# Shaping an antibody Fv against ComE operon protein 1

The starting design is an antibody Fv set against a patch of helices and loops on ComE operon protein 1, from the Terrabacteria group. The target sequence may represent just one domain.

Target: MPTLGAAASGAPGAAPTDARIDLNTADQAALETLPRIGPALAERIIAWREENGRFASVDDLLAVPGIGEKLLEGIRDGVRV

Starting design: VH: EVQLVESGGGLVQPGKSLKLSCEASGFSISSDSWHWVRQAPGRGLESVAYISLSGSKTKYADAVKGRFTVSRDNAKNLLFLQMNILKSEDTAMYYCARLDGASAYWGQGTMVTVSS VL: DIQMTQSPSSLPASLGDRVTINCQASQDINGNLNWYQQKPGKAPKLLIYYADRLADGVPSRFSGSGSGRDSSFTISSLESEDIGSYYCQQNKNGKRTFGPGTKLEIK

Backbone model:
């Protein structure tokens, strides 16, 4: 069984008080709750971090294909690293 | 209930083939990349194969490159490892695993023994 | 591929000891490193992810740190249930690779 107790993946039992989505632990379903992030973009975000290592800052999302500055500004306040 | 169960191991002769399966239940494999990791008796862990979320990228340990093929069927929630031209040094417990982030998760393993 | 080394290979220790295991990658991994515990006959269990984050359900006596190529794992006060083998694993890029392991034994 995965050890995803209070992870940001939408299982909020003993969840942390920070409501922002952690880009480095979020699963596809959690990422899809973000504005304009559909299944294809969520998959690319996860693929990017698995091929490049964790996001060091929210701005690293610009390296993900399909995420530009306008999309990033729309989600910036809802995400964290 | 969340489970990850490997199957397909057994005793085989050198030069033969074997196909391992890994079945996930209670969650979907489609949102993660997956790994096959082996452990020879009394030895450490060795990652032998990687497959990306879509299945479009694969990577292999040098010792198995050209002989092993990893694949996935997201619709059936299955991972596979095709092992061809088996050698005695391939004898190991084989695990399927998710190795990244807070959600690393391992199956129970399936034993492969290659012996003449 | 990123090669991983790990020291010591074997670590006898007494209950209550502070135990430290070191891991080094062949290149910068920027904290992309997991630590696993493996009990005899069992699959590995995640203890630490991203070098210093404690996995859910893992006791607070376990901790990790890492910078550049170097990472360390510490048990602040050894308990009898902590015997087993410990592995570091990089997840910076490419095929994941493991350190050779450290066998922790109660003397």
């Amino acid at each position: 069984m995965p050890t995803l107790g209070a992870a940001a993946s939408g299982a909020p039992g003993a969840a942390p008080t920070d409501a922002r989505i952690d880009l480095n632990t979020a699963d596809q379903a959690a990422l899809e709750t973000l504005p304009r992030i559909g299944p294809a973009l969520a998959e690319r975000i996860i693929a990017w971090r698995e091929e490049n290592g964790r996001f060091a800052s929210v701005d690293d999302l610009l390296a993900v294909p399909g995420i530009g500055e306008k999309l990033l500004e729309g989600i910036r306040d809802g995400v964290r690293v | 209930e969340v489970q990850l169960v490997e199957s397909g191991g057994g005793l085989v002769q050198p030069g033969k083939s074997l196909k391992l399966s890994c079945e996930a239940s209670g969650f979907s494999i489609s949102s993660d990349s997956w790994h096959w990791v082996r452990q020879a008796p009394g030895r450490g862990l060795e990652s032998v194969a990687y497959i990306s979320l879509s299945g479009s990228k694969t990577k292999y340990a040098d010792a198995v490159k050209g002989r092993f093929t990893v694949s996935r069927d997201n619709a059936k929630n299955l991972l596979f490892l095709q092992m061809n031209i088996l050698k005695s040094e391939d004898t190991a417990m084989y695990y399927c695993a998710r190795l990244d982030g807070a959600s690393a998760y391992w199956g129970q393993g399936t034993m492969v023994t290659v012996s003449s | 591929d990123i090669q991983m080394t790990q020291s010591p290979s074997s670590l006898p220790a007494s209950l209550g000891d502070r135990v430290t295991i070191n891991c080094q990658a062949s290149q910068d991994i920027n904290g992309n490193l997991n630590w696993y515990q493996q009990k005899p006959g069992k699959a590995p269990k995640l203890l630490i992810y991203y070098a210093d984050r404690l996995a859910d359900g893992v006791p607070s006596r376990f901790s990790g740190s890492g910078s550049g190529r170097d990472s360390s794992f510490t048990i602040s006060s050894l308990e009898s249930e902590d015997i087993g083998s410990y592995y570091c694993q990089q997840n910076k890029n490419g095929k994941r690779t493991f350190g050779p392991g450290t066998k922790l034994e109660i003397k």

Nothing here is measured: all structures and outcomes are computed predictions. Numbering runs sequentially along each chain, rather than by an antibody scheme.

The heavy chain mainly faces the target's helical residues Q28, E43, I46, E50 and E51, while its CDR-H3 rests on T25. The light chain reads the target's backbone at N24 and from E50 to R54, and forms a salt bridge with D22. Each variant is compared with the parent, the best design up to that point.

## 1. Heavy-chain S33I and L53T

The first variant combines S to I at heavy-chain position 33 with L to T at position 53. The serine hydrogen-bonds to target E50, and the leucine lies against E43 and I46. With this pair, the binder likely ranks below the parent, which stays. No reliable pose emerges. Losing either the hydroxyl at 33 or the hydrophobic surface at 53 could be responsible.

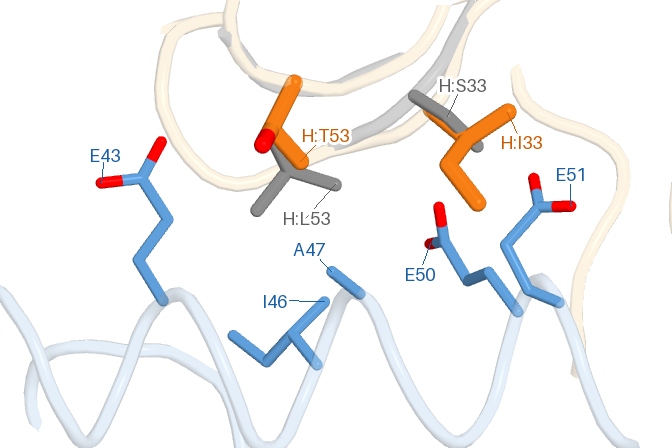
Heavy-chain S33I and L53T, overlaid on the parent's pose near target E43, I46 and E50, with old side chains gray, new ones orange and target residues blue. The close-ups each come from a single predicted structure, whose polar contacts are dashed; the text goes by what most predictions agree on, which may be fewer bonds.

## 2. Heavy-chain L53V

Next comes L to V at heavy-chain position 53, in CDR-H2, again replacing the leucine against target E43 and I46. This variant should bind more tightly, by prediction, and becomes the parent. Valine keeps those contacts and adds Q28, while the pose shifts to bring heavy-chain S31 against target D27 and the Q28 backbone. A shorter hydrophobic side chain probably lets the loops settle closer.

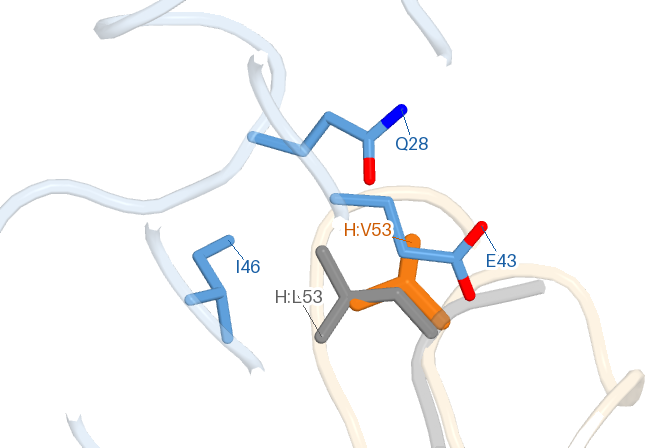
Heavy-chain L53V beside target Q28, E43 and I46, with the old binder overlaid on the new pose.

## 3. Light-chain N91I

The substitution is N to I at light-chain position 91, a CDR-L3 residue that only grazes target G53. I'd call it a predicted winner, and it is carried forward. Isoleucine is just as peripheral, and light-chain R96 loses its hydrogen bond to the target's E50 backbone, so the contacts don't explain the gain.

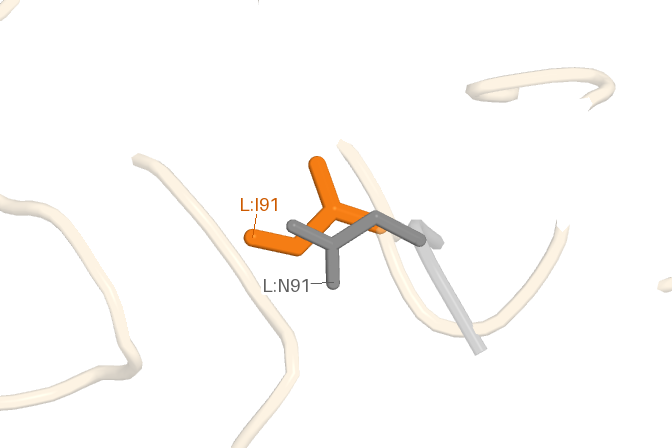
Light-chain N91I, with no target residue near enough to draw.

## 4. Heavy-chain A102Y

Here we have A to Y at heavy-chain position 102, where CDR-H3 rests on target T25. With tyrosine, the binder likely ranks below the parent. The ring still meets T25, but the pose moves, separating heavy-chain V53 from target I46 and heavy-chain S31 from the A29 backbone. The loop, as it stands, seems to accommodate the bulk poorly.

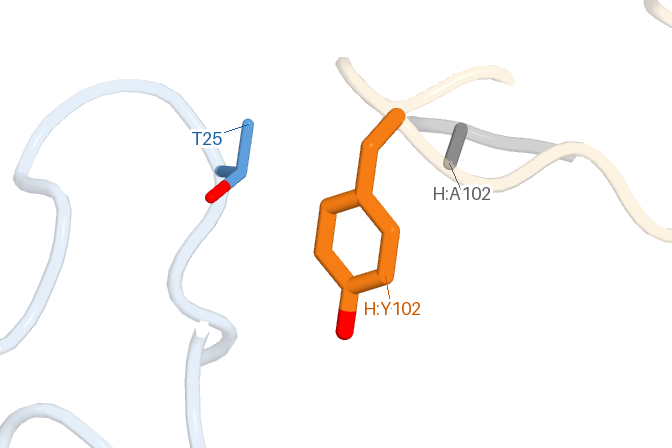
Heavy-chain A102Y beside target T25.

## 5. Heavy-chain S31L and D100E

This variant pairs S to L at heavy-chain position 31 with D to E at position 100. The serine lies along target D27 to A29, hydrogen-bonding to the backbone; the aspartate pairs with R49 but sits near the like-charged E50. The variant is expected to bind less tightly and is dropped. Leucine touches only Q28, glutamate keeps the salt bridge but presses against E50, and the shifted pose costs heavy-chain V53 its I46 contact. Lost hydrogen bonds and closer repulsion are both plausible causes.

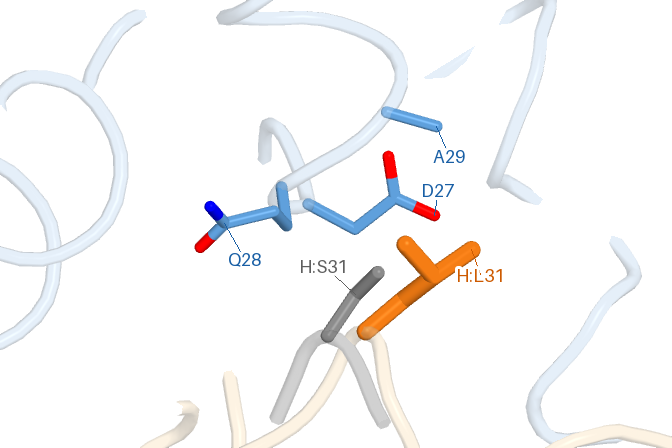
Heavy-chain S31L beside target D27, Q28 and A29.

## 6. Light-chain R53L

Now consider R to L at light-chain position 53. This CDR-L2 arginine forms a salt bridge with target D22, though it also lies near the positive R54. I'd call this a heavy predicted loss for binding, and arginine stays. The complex has no dependable pose, suggesting that the salt bridge is worth much more than the nearby repulsion costs.

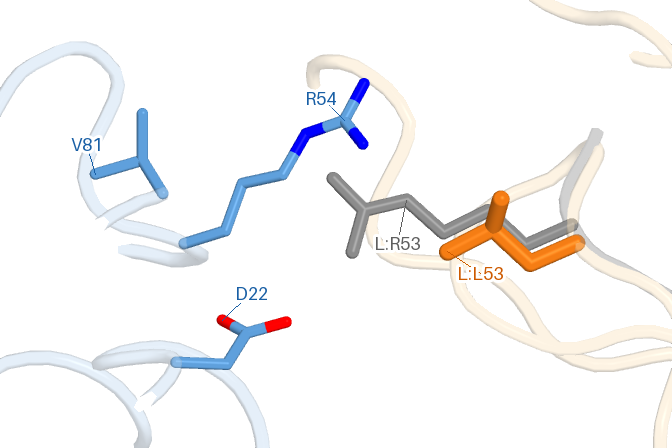
Light-chain R53L near target D22, R54 and V81, overlaid on the parent's pose.

## 7. Heavy-chain V53K and S54K

The substitutions are V to K at heavy-chain position 53 and S to K at position 54. Valine contacts target Q28, E43 and I46, while serine hydrogen-bonds to E43. With both lysines, the binder likely falls below the parent. Each forms a salt bridge with E43, and K53 hydrogen-bonds to Q28, but the pose shifts and heavy-chain S31 leaves D27 and Q28. Exposed charge pairs apparently fail to replace the close fit.

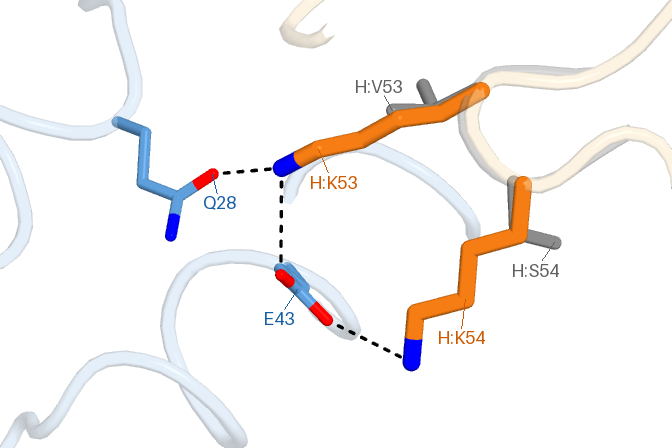
Heavy-chain V53K and S54K beside target Q28 and E43, with the old binder overlaid on the new pose.

## 8. Heavy-chain D100N

This is D to N at heavy-chain position 100, the aspartate caught between target R49 and E50. The variant is predicted to bind about as well as the parent, which is retained. Asparagine makes no lasting target contact. Removing the charge gives up an attraction and a repulsion, which may roughly cancel.

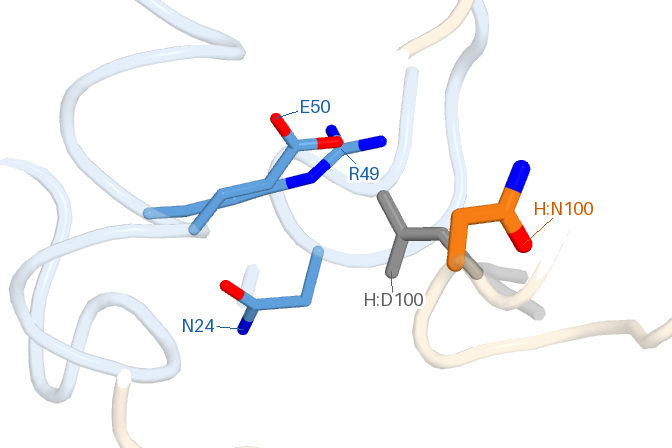
Heavy-chain D100N near target N24, R49 and E50.

## 9. Heavy-chain K57Y and light-chain R96F

Here K to Y at heavy-chain position 57 accompanies R to F at light-chain position 96. The lysine brushes target E51, and the arginine lies against E50. I'd call the pair a large predicted setback, and it is dropped. No convincing pose remains. Stripping positive charge from beside these glutamates is a likely cause, though neither substitution can be singled out.

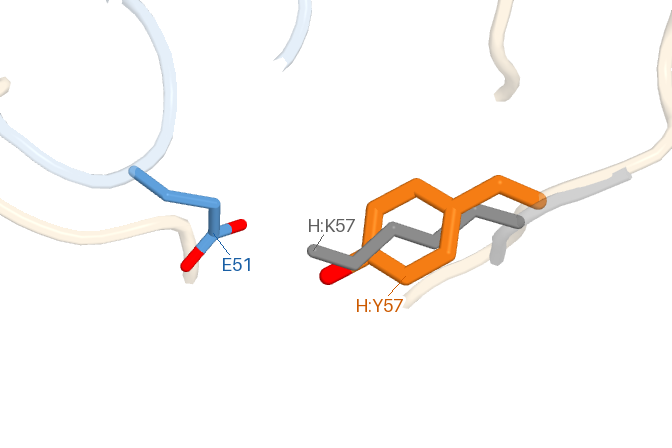
Heavy-chain K57Y near target E51, overlaid on the parent's pose.

## 10. Light-chain K92R

Next is K to R at light-chain position 92, which lies against target N52 and hydrogen-bonds to the N52 and G53 backbone. With arginine, the binder likely ranks alongside the parent, so lysine stays. Arginine preserves these contacts and also reaches the E51 backbone. Either long, basic side chain seems adequate.

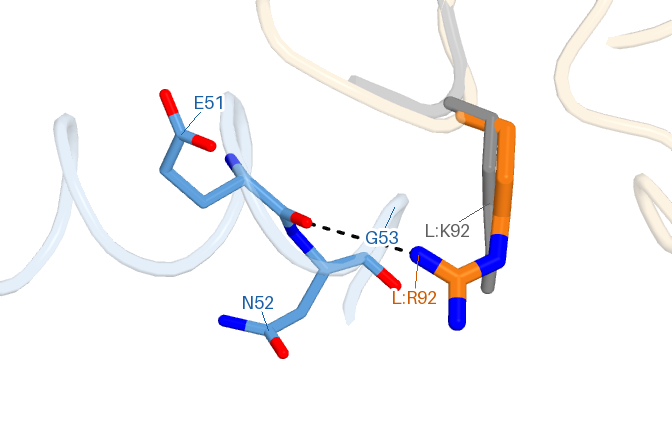
Light-chain K92R beside target E51, N52 and G53.

## 11. Heavy-chain G101L

The substitution is G to L at heavy-chain position 101, a CDR-H3 glycine in glancing contact with target T25. This variant should bind less tightly, by prediction, and is set aside. Leucine rests on T25, while the heavy-chain D100 salt bridge to R49 and the S31 bond to A29 disappear. Variant 8 tolerates both losses, so the cost may lie in glycine's compactness or backbone freedom.

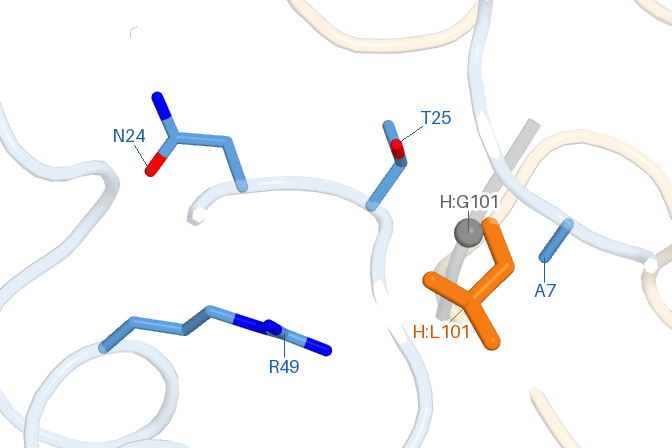
Heavy-chain G101L near target N24, T25 and R49.

## 12. Heavy-chain V53N

This variant makes V to N at heavy-chain position 53, replacing the valine against target Q28, E43 and I46. I'd call it a predicted loser, and valine stays. Asparagine touches only E43, hydrogen-bonding to its backbone. As the pose shifts, heavy-chain S31 loses its backbone hydrogen bonds. New bonds elsewhere evidently don't compensate, again suggesting that this position suits a compact hydrophobic residue.

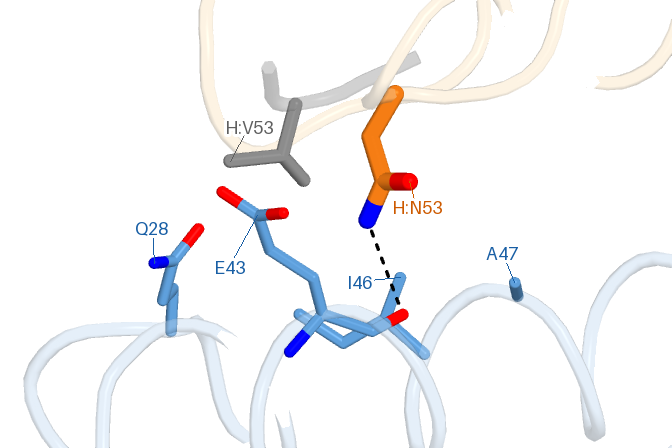
Heavy-chain V53N beside target Q28, E43, I46 and A47.

## 13. Heavy-chain D100N and A102Y

Two earlier substitutions now come together: D to N at heavy-chain position 100, by target R49 and E50, and A to Y at position 102, on T25. With both, the binder likely ranks above the parent, and it takes over. Asparagine skims E50 and tyrosine lies on T25. In the shifted pose, heavy-chain Y50 hydrogen-bonds to target E51, and S31 trades its backbone contacts for a hydrogen bond to Q28. Separately, these substitutions are neutral and unfavorable respectively, so the gain appears cooperative. Perhaps removing the charge frees the loop to seat the ring.

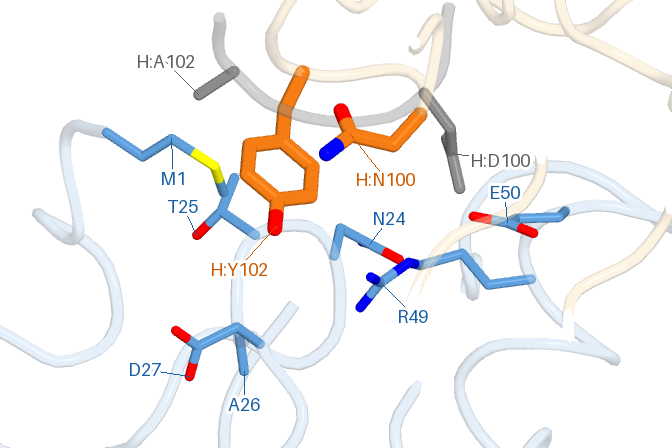
Heavy-chain D100N and A102Y near target T25, R49 and E50, with the old binder overlaid on the new pose.

## 14. Heavy-chain Y102F and light-chain G31T

Here Y to F at heavy-chain position 102, on target T25, joins G to T at light-chain position 31, at the fringe of R54. The variant is expected to bind as well as the parent, which stays. Phenylalanine contacts N24 and T25, and threonine hydrogen-bonds to R54, while heavy-chain S31 loses its Q28 bond. The tyrosine hydroxyl may be dispensable, although threonine could be masking a cost.

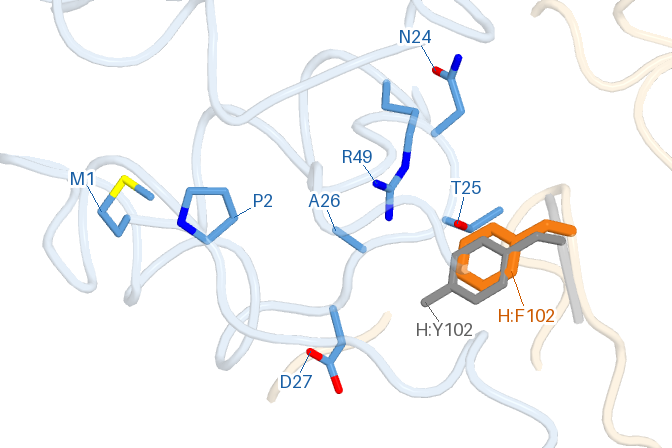
Heavy-chain Y102F near target N24, T25 and A26.

## 15. Heavy-chain S33Y

The substitution is S to Y at heavy-chain position 33, the CDR-H1 serine bonded to target E50. I'd call it a predicted winner, and it becomes the parent. Tyrosine lies across A47 and E50 and hydrogen-bonds to E51, while light-chain R96 gains a salt bridge with E50. The ring probably helps by covering the helix surface while still offering a hydroxyl to its acidic residues.

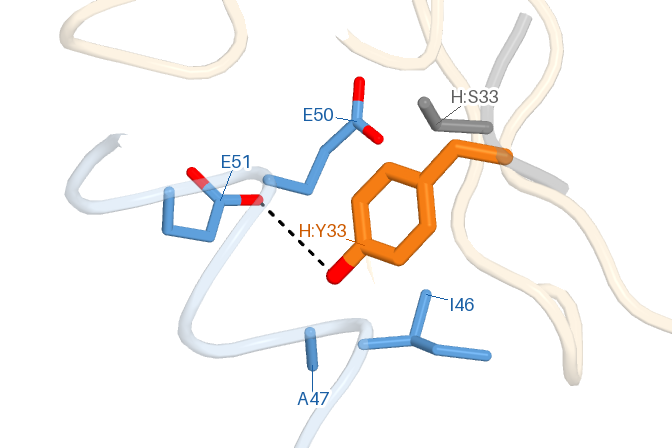
Heavy-chain S33Y beside target I46, A47, E50 and E51.

## 16. Heavy-chain Y33S and light-chain N30G

This variant combines Y to S at heavy-chain position 33 with N to G at light-chain position 30. Tyrosine engages target A47, E50 and E51, and the asparagine's backbone bonds to R54. With this pair, the binder likely ranks below the parent and is dropped. Serine regains its E50 bond, glycine has no steady contact, and the light-chain R96 salt bridge disappears. Undoing variant 15 could account for the decline, leaving glycine's effect unknown.

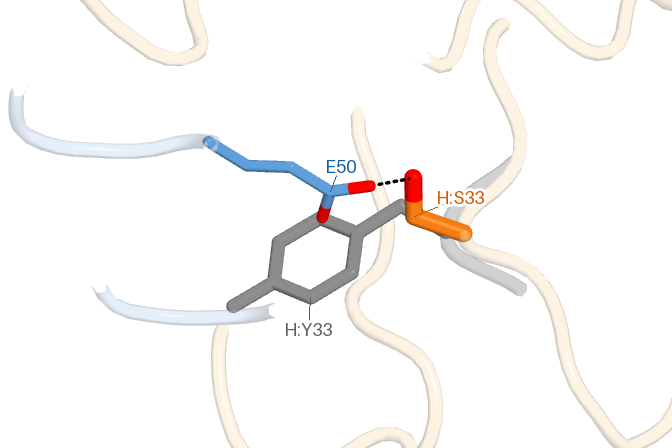
Heavy-chain Y33S beside target E50, with the old binder overlaid on the new pose.

## What this target wants

The best design is variant 15, carrying heavy-chain S33Y, L53V, D100N and A102Y with light-chain N91I. It is predicted to bind far better than the start, with a confidently modelled interface.

Final design: VH: EVQLVESGGGLVQPGKSLKLSCEASGFSISSDYWHWVRQAPGRGLESVAYISVSGSKTKYADAVKGRFTVSRDNAKNLLFLQMNILKSEDTAMYYCARLNGYSAYWGQGTMVTVSS VL: DIQMTQSPSSLPASLGDRVTINCQASQDINGNLNWYQQKPGKAPKLLIYYADRLADGVPSRFSGSGSGRDSSFTISSLESEDIGSYYCQQIKNGKRTFGPGTKLEIK

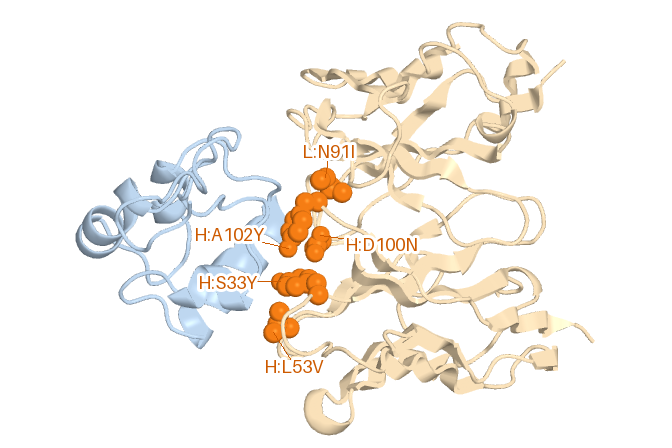
The final complex, with the target pale blue, the binder pale orange and side chains that differ from the start as orange spheres.

The predictions favor surrounding target E50 and E51 with hydrogen-bond donors and positive charge: heavy-chain Y33, H35, Y50 and K57, plus light-chain R96. Near target E43, they favor a small hydrophobic residue at heavy-chain 53. Over T25, an aromatic ring at heavy-chain 102 helps when paired with neutral asparagine at 100, and glycine is preferred to leucine at 101.

On the light chain, they favor arginine at 53 for target D22, a long basic residue at 92, and isoleucine at 91 for unclear reasons. Light-chain N32 and Y50 hold the target's backbone throughout, though neither is varied.

The models argue against removing the basic residues that face the target's acids, placing lysine or asparagine at heavy-chain 53, and adding bulk to CDR-H3 without regard to neighboring residues.